# Nanobody replacements against a VOC domain-containing protein

Target, a VOC domain-containing protein: MRSLFHLAYHVTDLDETRRFYGGVLGCQEGRSTDTWVDFDFFGHQISMHLGKPFETTRTGKVGNHMVMMPHLGVVLELEAWFALARRLEDAGIAFDIPPVVRFEGEPGEQRTMFFFDPSGNPIEVKGFRDFDSVFAH

Starting nanobody, numbered sequentially along the chain: QVQLVESGGGVVQPGRSLRLSCAASGFTISSYNMGWYRQAPGKQRELVAYIYEYEDYIRYADSVKGRFTISRDNSKNTMYLQMNSLKPEDTAVYYCARAERYRPNELYWGQGTQVTVSS

The two are predicted to dock like this:
């Protein structure tokens, strides 16, 4: 069975949303109306609808740090993660958690970065060297 | 009430050092992304050094790498900028800034401290 993830969020401006998801992130635009636009978000479907963004709170405990909840995310292969991080840095995106470019050694090490879309929706992008380890326990 | 108070600016000769302090009140500095910015006469305000809440990761502007060091003393709720090997082009008003927790593009600014490097 093949399936794709689908998520919908509110955004405050569709043109600004297109510039960010299409332009900055490089996501292919899908169908749209006057009130929503779809994107191919790294192989998954997201739908961005005009409306008041949902409340977010810095309540997600990860070790000694708190991250914004809820957040949209995707897991990338490590090379794609670095390429996206460079794209975001070149575009001048303000990070909440910056992309860490240090390599601390082992297969299975993951990277993360955290930022916001123009409407304030939190986004996390993780990078894994070995996708077989994404669901490891 | 949130407050950022910079201090430590002054007039110094090229090659000398200064340490800037940013005393914070109304919030805990270790919980926020924070940075030092500067604005020279006739120029736009630019990032000098930035420290992230996440693992205290640090970034510097290329023009100051190796000469300036950003740090935080959480017990004093104070951020510092150690400026070594100062050059005339470092002359500017230096600002402490805190990123908003929800929108890190939005910065809360201090009032600034003047640094003048001249013979």
């Amino acid at each position: 069975m093949r399936s794709l993830f689908h998520l919908a969020y509110h955004v405050t401006d569709l043109d600004e949303t297109r510039r960010f998801y299409g332009g900055v992130l490089g996501c292919q635009e899908g169908r749209s109306t006057d009130t929503w636009v779809d994107f191919d978000f790294f192989g998954h479907q997201i739908s961005m609808h005009l409306g008041k963004p949902f409340e977010t709170t810095r309540t997600g405990k990860v070790g000694n740090h708190m991250v914004m909840m809820p957040h949209l995310g995707v897991v990338l292969e490590l090379e794609a993660w670095f390429a996206l991080a460079r794209r975001l840095e070149d575009a001048g995106i303000a990070f909440d958690i910056p992309p860490v470019v240090r390599f601390e050694g082992e297969p299975g090490e993951q990277r993360t970065m955290f930022f916001f879309d123009p409407s304030g929706n939190p986004i996390e992008v993780k990078g894994f060297r070995d996708f077989d380890s994404v669901f490891a326990h | 009430q949130v407050q950022l108070v910079e201090s430590g600016g002054g007039v110094v000769q090229p090659g000398r050092s200064l340490r800037l302090s940013c005393a914070a009140s109304g919030f805990t500095i270790s919980s926020y992304n924070m940075g030092w910015y500067r604005q020279a006469p006739g120029k736009q305000r630019e990032l000098v050094a930035y420290i992230y809440e996440y693992e205290d990761y640090i970034r510097y502007a290329d023009s100051v790498k190796g000469r300036f060091t950003i740090s935080r003393d959480n017990s004093k709720n104070t951020m510092y900028l150690q400026m070594n090997s100062l050059k005339p082009e470092d002359t500017a008003v230096y600002y402490c800034a805190r990123a908003e927790r929800y929108r890190p593009n939005e910065l809360y600014w201090g009032q600034g401290t003047q640094v003048t490097v001249s013979s």

Every structure and binding effect described here is predicted by computation rather than measured.

## CDR2 and CDR3 contacts

The first mutant puts leucine in place of the binder's Tyr52, which rests on target Phe95 and Pro98, and tryptophan in place of Asn105, which grazes target Ala94. Placed in the starting design, the pair shifts predicted binding unfavorably. No reliable pose emerges, so neither replacement can be singled out.

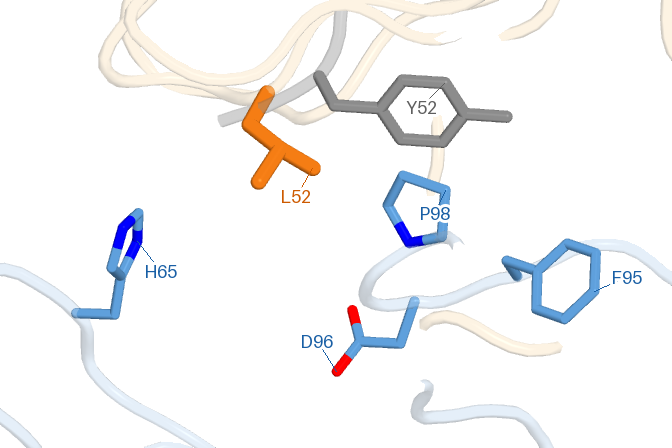
Leucine in place of Tyr52, with the old side chain gray, the new one orange, and target His65, Phe95, Asp96 and Pro98 blue. Throughout, dashed lines are the polar contacts of just the one model drawn; the description keeps to bonds found in a majority of the models.

Next come tyrosine in place of Glu53, which hydrogen-bonds to target His65, and alanine in place of Pro104, which contacts target Phe116. Predicted binding is improved, and this mutant becomes the incumbent, the design on which later replacements are made. In a shifted pose, Tyr53 hydrogen-bonds to target Arg58 and lies against it, Asp96 and Ile97, while Ala104 has no stable partner. The binder's Ser31 backbone also bonds to Arg58, and its Arg101 no longer holds a like charge nearby, although its Arg59 loses a salt bridge to target Glu89. A ring may suit the Asp96 and Ile97 surface better than an acid, but the two effects are not separated.

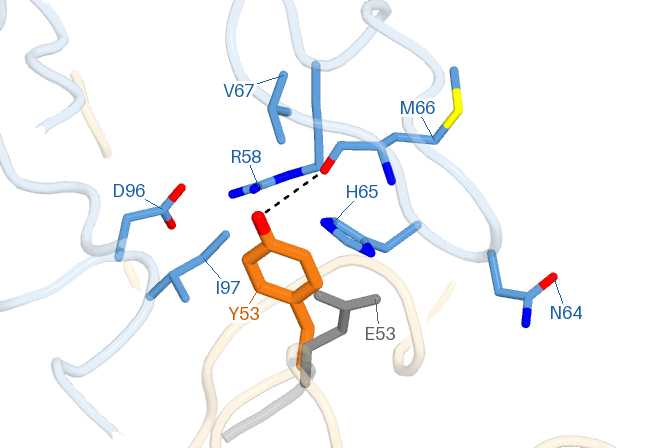
Tyrosine in place of Glu53, with target Arg58, His65, Asp96 and Ile97.

Tryptophan is tried in place of Tyr57, which now touches target Val100. Swapped into the incumbent, it impairs modelled binding. The larger ring may fit poorly, though no dependable pose confirms this.

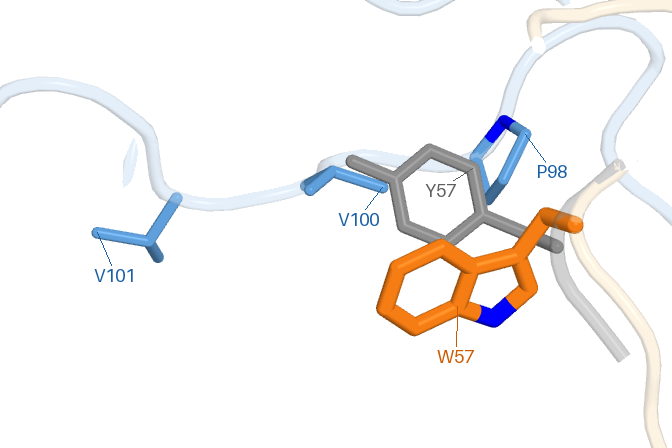
Tryptophan in place of Tyr57, with target Pro98, Val100 and Val101.

Methionine in place of Tyr53, the partner of target Arg58, Asp96 and Ile97, is paired with tyrosine in place of Glu55, which forms a salt bridge with target Arg102. Together they shift predicted binding very unfavorably. The pose is uncertain, and this mutant alone cannot apportion the loss.

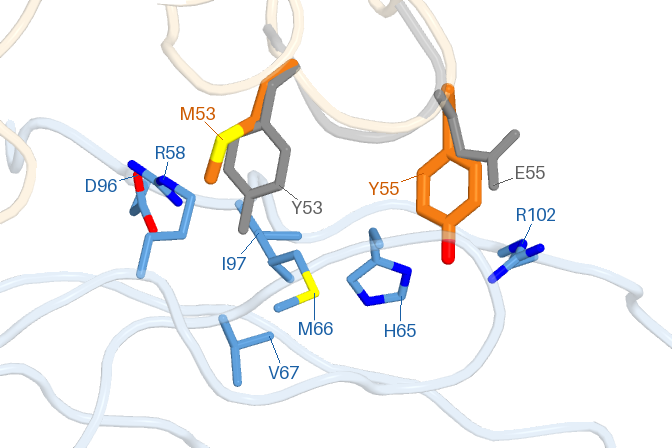
Methionine in place of Tyr53 and tyrosine in place of Glu55, laid onto the earlier pose with target Arg58, His65, Ile97 and Arg102.

Tyrosine in place of Glu55, the partner of target Arg102, is then tested alone. Computed binding is improved, and the mutant becomes the incumbent. Tyr55 lies against target His65 and Arg102, while binder Tyr54 reaches target Val100 and binder Ala104 reaches target Phe116. Broad ring contact apparently outweighs the salt bridge. The comparison also assigns the preceding loss to methionine at position 53.

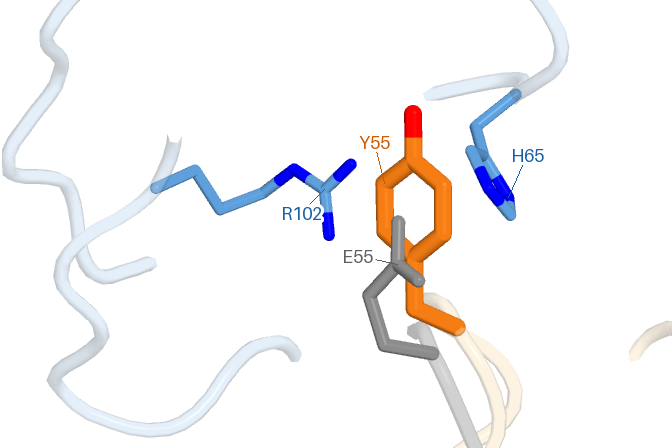
Tyrosine in place of Glu55, with target His65 and Arg102.

## The CDR2 tyrosines and surrounding loops

Phenylalanine in place of Ile29 and asparagine in place of Asp56 alter binder residues with no lasting target contact. In the incumbent, the change severely impairs predicted binding. No clear pose results, and direct contacts do not explain the loss.

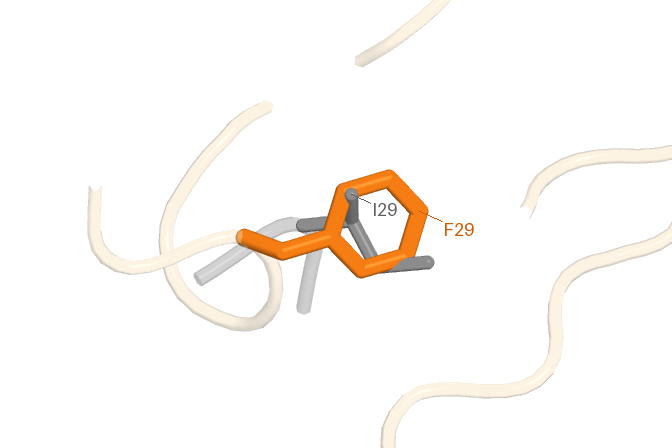
Phenylalanine in place of Ile29, laid onto the earlier pose, with no target residue close enough to draw.

One mutant combines glutamate in place of Tyr52, asparagine in place of both Tyr53 and Tyr54, and serine in place of Arg103. The tyrosines cover target Arg58, His65, Phe95 through Pro98, Val100 and Arg102, whereas Arg103 only brushes target Pro118. The set shifts modelled binding very unfavorably. The binder cannot be placed reliably, plausibly because so much aromatic surface is removed at once.

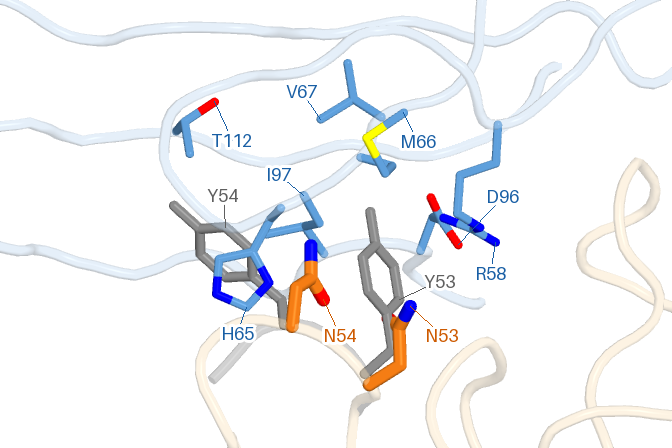
Asparagine in place of Tyr53 and Tyr54, laid onto the earlier pose with target Arg58, His65, Asp96 and Ile97.

Another has glutamine in place of Tyr53, glycine in place of Tyr102, proline in place of Ala104 and aspartate in place of Leu107. Tyr53 by now also bonds to the backbone of target Met66, and Ala104 sits on target Ala94 and Phe116. Tyr102 skims target Thr56, Met68, Phe116 and Gly120, and Leu107 has no regular partner. Predicted binding is impaired. Gln53 keeps the Met66 bond and meets target His65 but loses the ring's other contacts, and the bond from binder Ser31 to target Arg58 disappears. Gly102 makes only faint contact, and Pro104 and Asp107 none that persists. Lost packing may contribute, despite gains elsewhere.

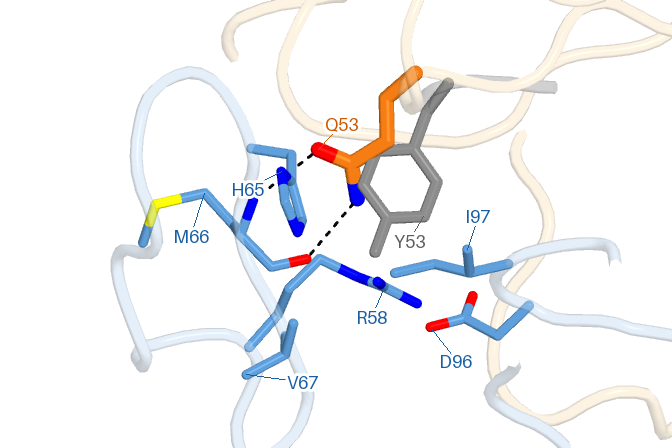
Glutamine in place of Tyr53, with target Arg58, His65, Met66 and Ile97.

Leucine goes in place of Tyr54, which contacts target His65, Ile97, Val100 and Arg102. The swap greatly impairs expected binding. With no trustworthy pose, a tentative reading is that hydrophobicity alone does not satisfy this partly polar patch.

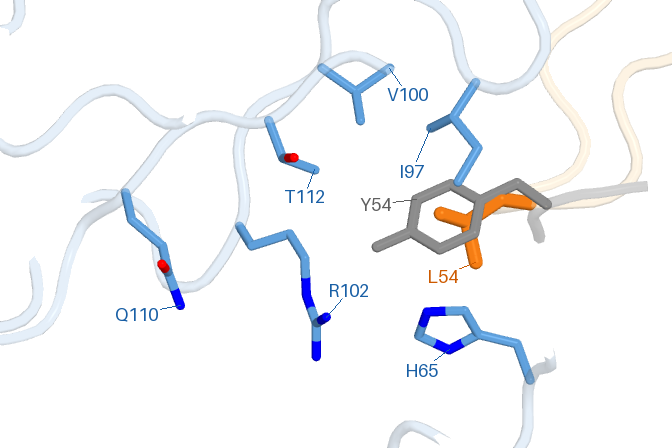
Leucine in place of Tyr54, with target His65, Ile97, Val100 and Arg102.

Methionine in place of Tyr53, which bonds to target Arg58 and Met66, is joined by proline in place of Ala104, which meets target Ala94 and Phe116. The pair shifts computed binding very unfavorably. The pose is unresolved, but the result agrees with the earlier loss from methionine, which has neither ring nor hydroxyl.

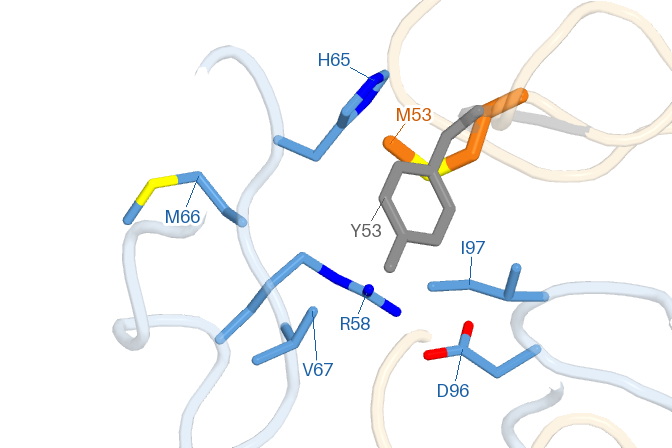
Methionine in place of Tyr53, with target Arg58, Met66, Asp96 and Ile97.

Glycine in place of Tyr57, which leans on target Val100, accompanies glutamate in place of Ala104, which adjoins target Ala94 and Phe116. Predicted binding is strongly impaired, and no settled pose is found. Losing the ring, putting a charge against nonpolar residues, or both could be responsible.

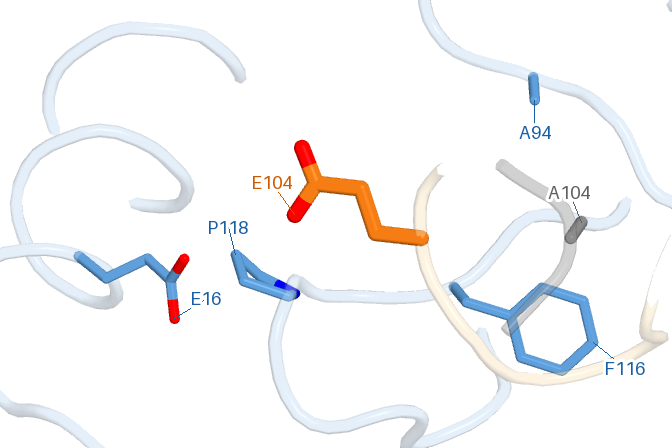
Glutamate in place of Ala104, laid onto the earlier pose with target Glu16, Ala94, Phe116 and Pro118.

## Interface periphery and center

Lysine is tried in place of Glu106, which has no stable target contact. It does not appreciably alter modelled binding, and the incumbent stays. Lys106 also lacks a partner, which may explain the tolerance, although binder Tyr102 gains contact with target Met68 and a hydrogen bond to the target's Thr56 backbone.

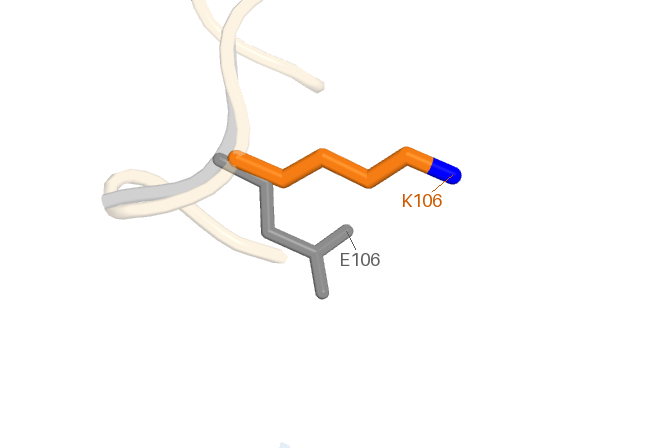
Lysine in place of Glu106, with no target residue close enough to draw.

Glutamate in place of Tyr53 restores the starting residue where the ring engages target Arg58, Met66, Asp96 and Ile97. Placed in the incumbent, it shifts predicted binding very unfavorably. Glu53 touches target His65 and keeps the Met66 backbone bond but loses the other partners. This suggests that the ring's contacts matter more than a charge complementary to Arg58.

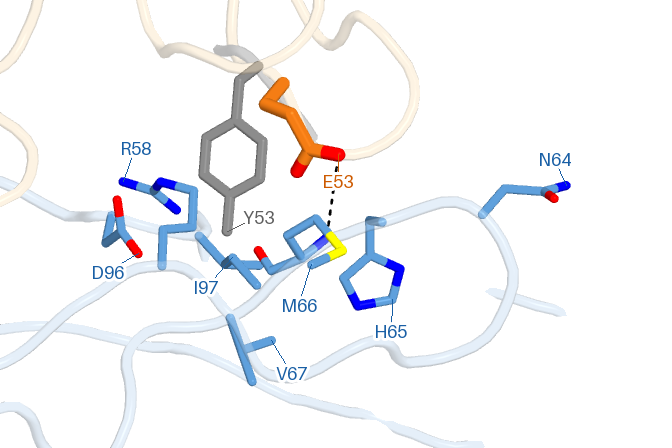
Glutamate in place of Tyr53, with target Arg58, His65, Met66 and Asp96.

Tryptophan in place of Tyr54 enlarges the ring facing target His65, Ile97, Val100 and Arg102. Computed binding is severely impaired, with no reliable pose. Since leucine also fares badly, the site seems to need tyrosine's particular shape or its hydroxyl.

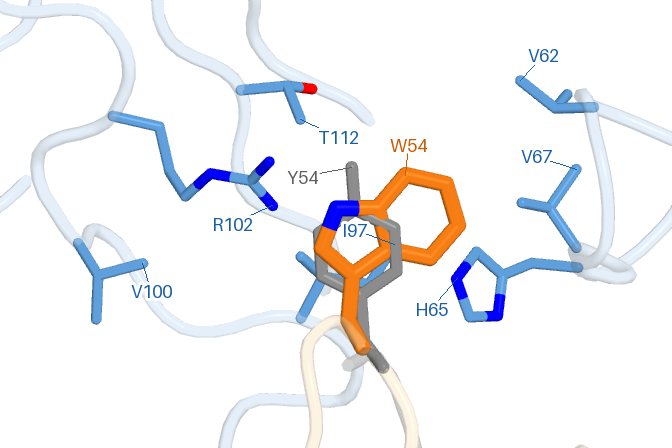
Tryptophan in place of Tyr54, with target His65, Ile97, Val100 and Arg102.

Lysine goes in place of Leu107, which makes no consistent target contact. The swap leaves expected binding about the same and is not kept. Lys107 likewise finds no partner, probably why its charge matters little.

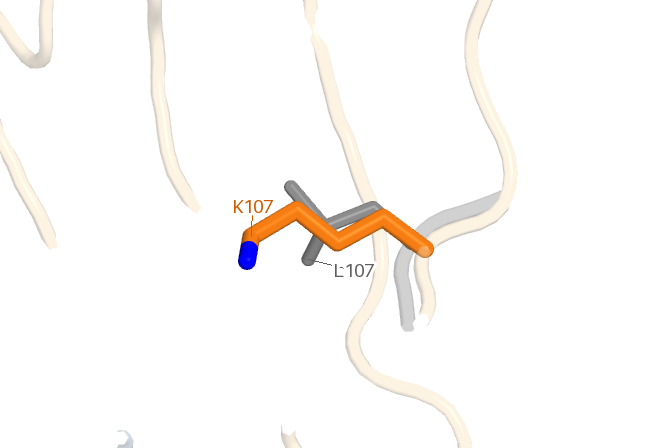
Lysine in place of Leu107, with no target residue close enough to draw.

Phenylalanine in place of Tyr55, which contacts target His65 and Arg102, comes with proline in place of Ala104, which contacts target Ala94 and Phe116. The pair shifts predicted binding unfavorably. Phe55 keeps the same partners, while Pro104 retains only Phe116. The missing hydroxyl or proline's constrained backbone could account for the decline, which new contacts from binder Arg101 and Tyr102 do not offset.

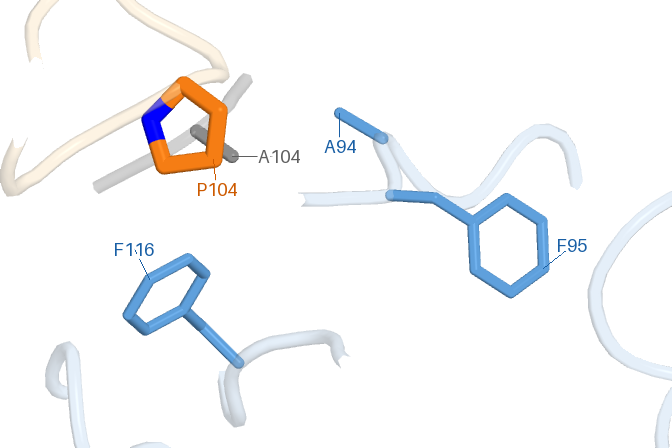
Proline in place of Ala104, with target Ala94, Phe95 and Phe116.

Phenylalanine in place of Ile29, asparagine in place of Asp56, glycine in place of Ala99 and lysine in place of Glu106 all affect binder positions without lasting target contact. Predicted binding is greatly improved, and the mutant becomes the incumbent. The new residues make no stable contact either, but the pose shifts. Binder Tyr57, Arg101 and Tyr102 gain target Pro98, Phe116 and Phe20, respectively, while binder Tyr54 leaves target Val100 and binder Ala104 leaves target Phe116. The effect appears indirect, perhaps through loop shape. Gly99 is the only previously untried replacement, but it is never tested alone and may depend on the others.

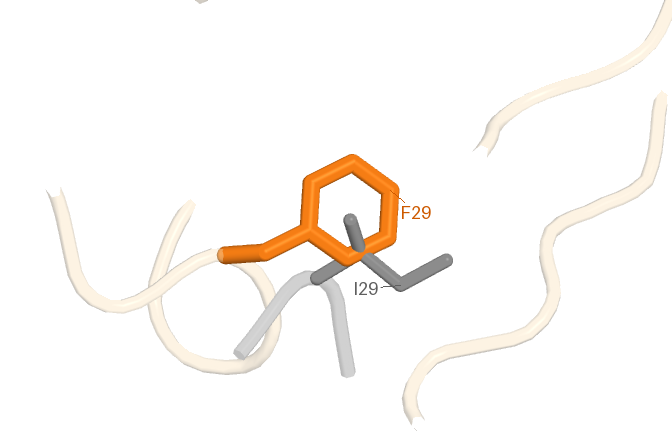
Phenylalanine in place of Ile29, with no target residue close enough to draw.

## The whole interface

This last incumbent is the best design overall, with a confidently modelled interface and far better predicted binding than the start. It carries Phe29, Tyr53, Tyr55, Asn56, Gly99, Ala104 and Lys106.

Final sequence: QVQLVESGGGVVQPGRSLRLSCAASGFTFSSYNMGWYRQAPGKQRELVAYIYYYYNYIRYADSVKGRFTISRDNSKNTMYLQMNSLKPEDTAVYYCARGERYRANKLYWGQGTQVTVSS

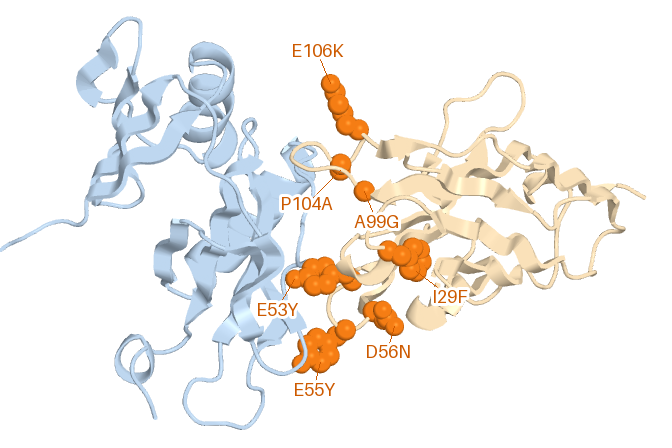
The final complex, with the target pale blue, the binder pale orange and side chains that differ from the start as orange spheres.

The predictions favor a tyrosine-rich CDR2. Binder Tyr53 covers target Arg58, Asp96 and Ile97 and hydrogen-bonds to Arg58 and the Met66 backbone. Binder Tyr54 meets target His65 and Ile97, Tyr55 meets target His65, and Tyr57 meets target Pro98 and Val100. Single replacements support tyrosine at each, whereas Tyr52, on target Phe95 and Pro98, is tested only in combinations.

Around this core, the favored model has hydrogen bonds from binder Ser31 to target Arg58 and from binder Asn33 to the target backbone at Phe95 and Asp96, plus a salt bridge from binder Arg59 to target Glu89. In CDR3, Arg101 rests on target Phe116, and aromatic Tyr102 on target Phe20, Ile93, Asp117 and Pro118. The backbones of Tyr102 and the small Ala104 bond to those of target Ala94 and Gly92, respectively.

The predictions disfavor methionine or glutamate at binder position 53, leucine or tryptophan at 54, and tryptophan at 57. Proline and glutamate at 104 are suspect, though never isolated. Lysine alone at 106 or 107 changes little, yet positions outside the contact surface are best judged in combination, since the same replacements can appear in both a large predicted loss and a large predicted gain.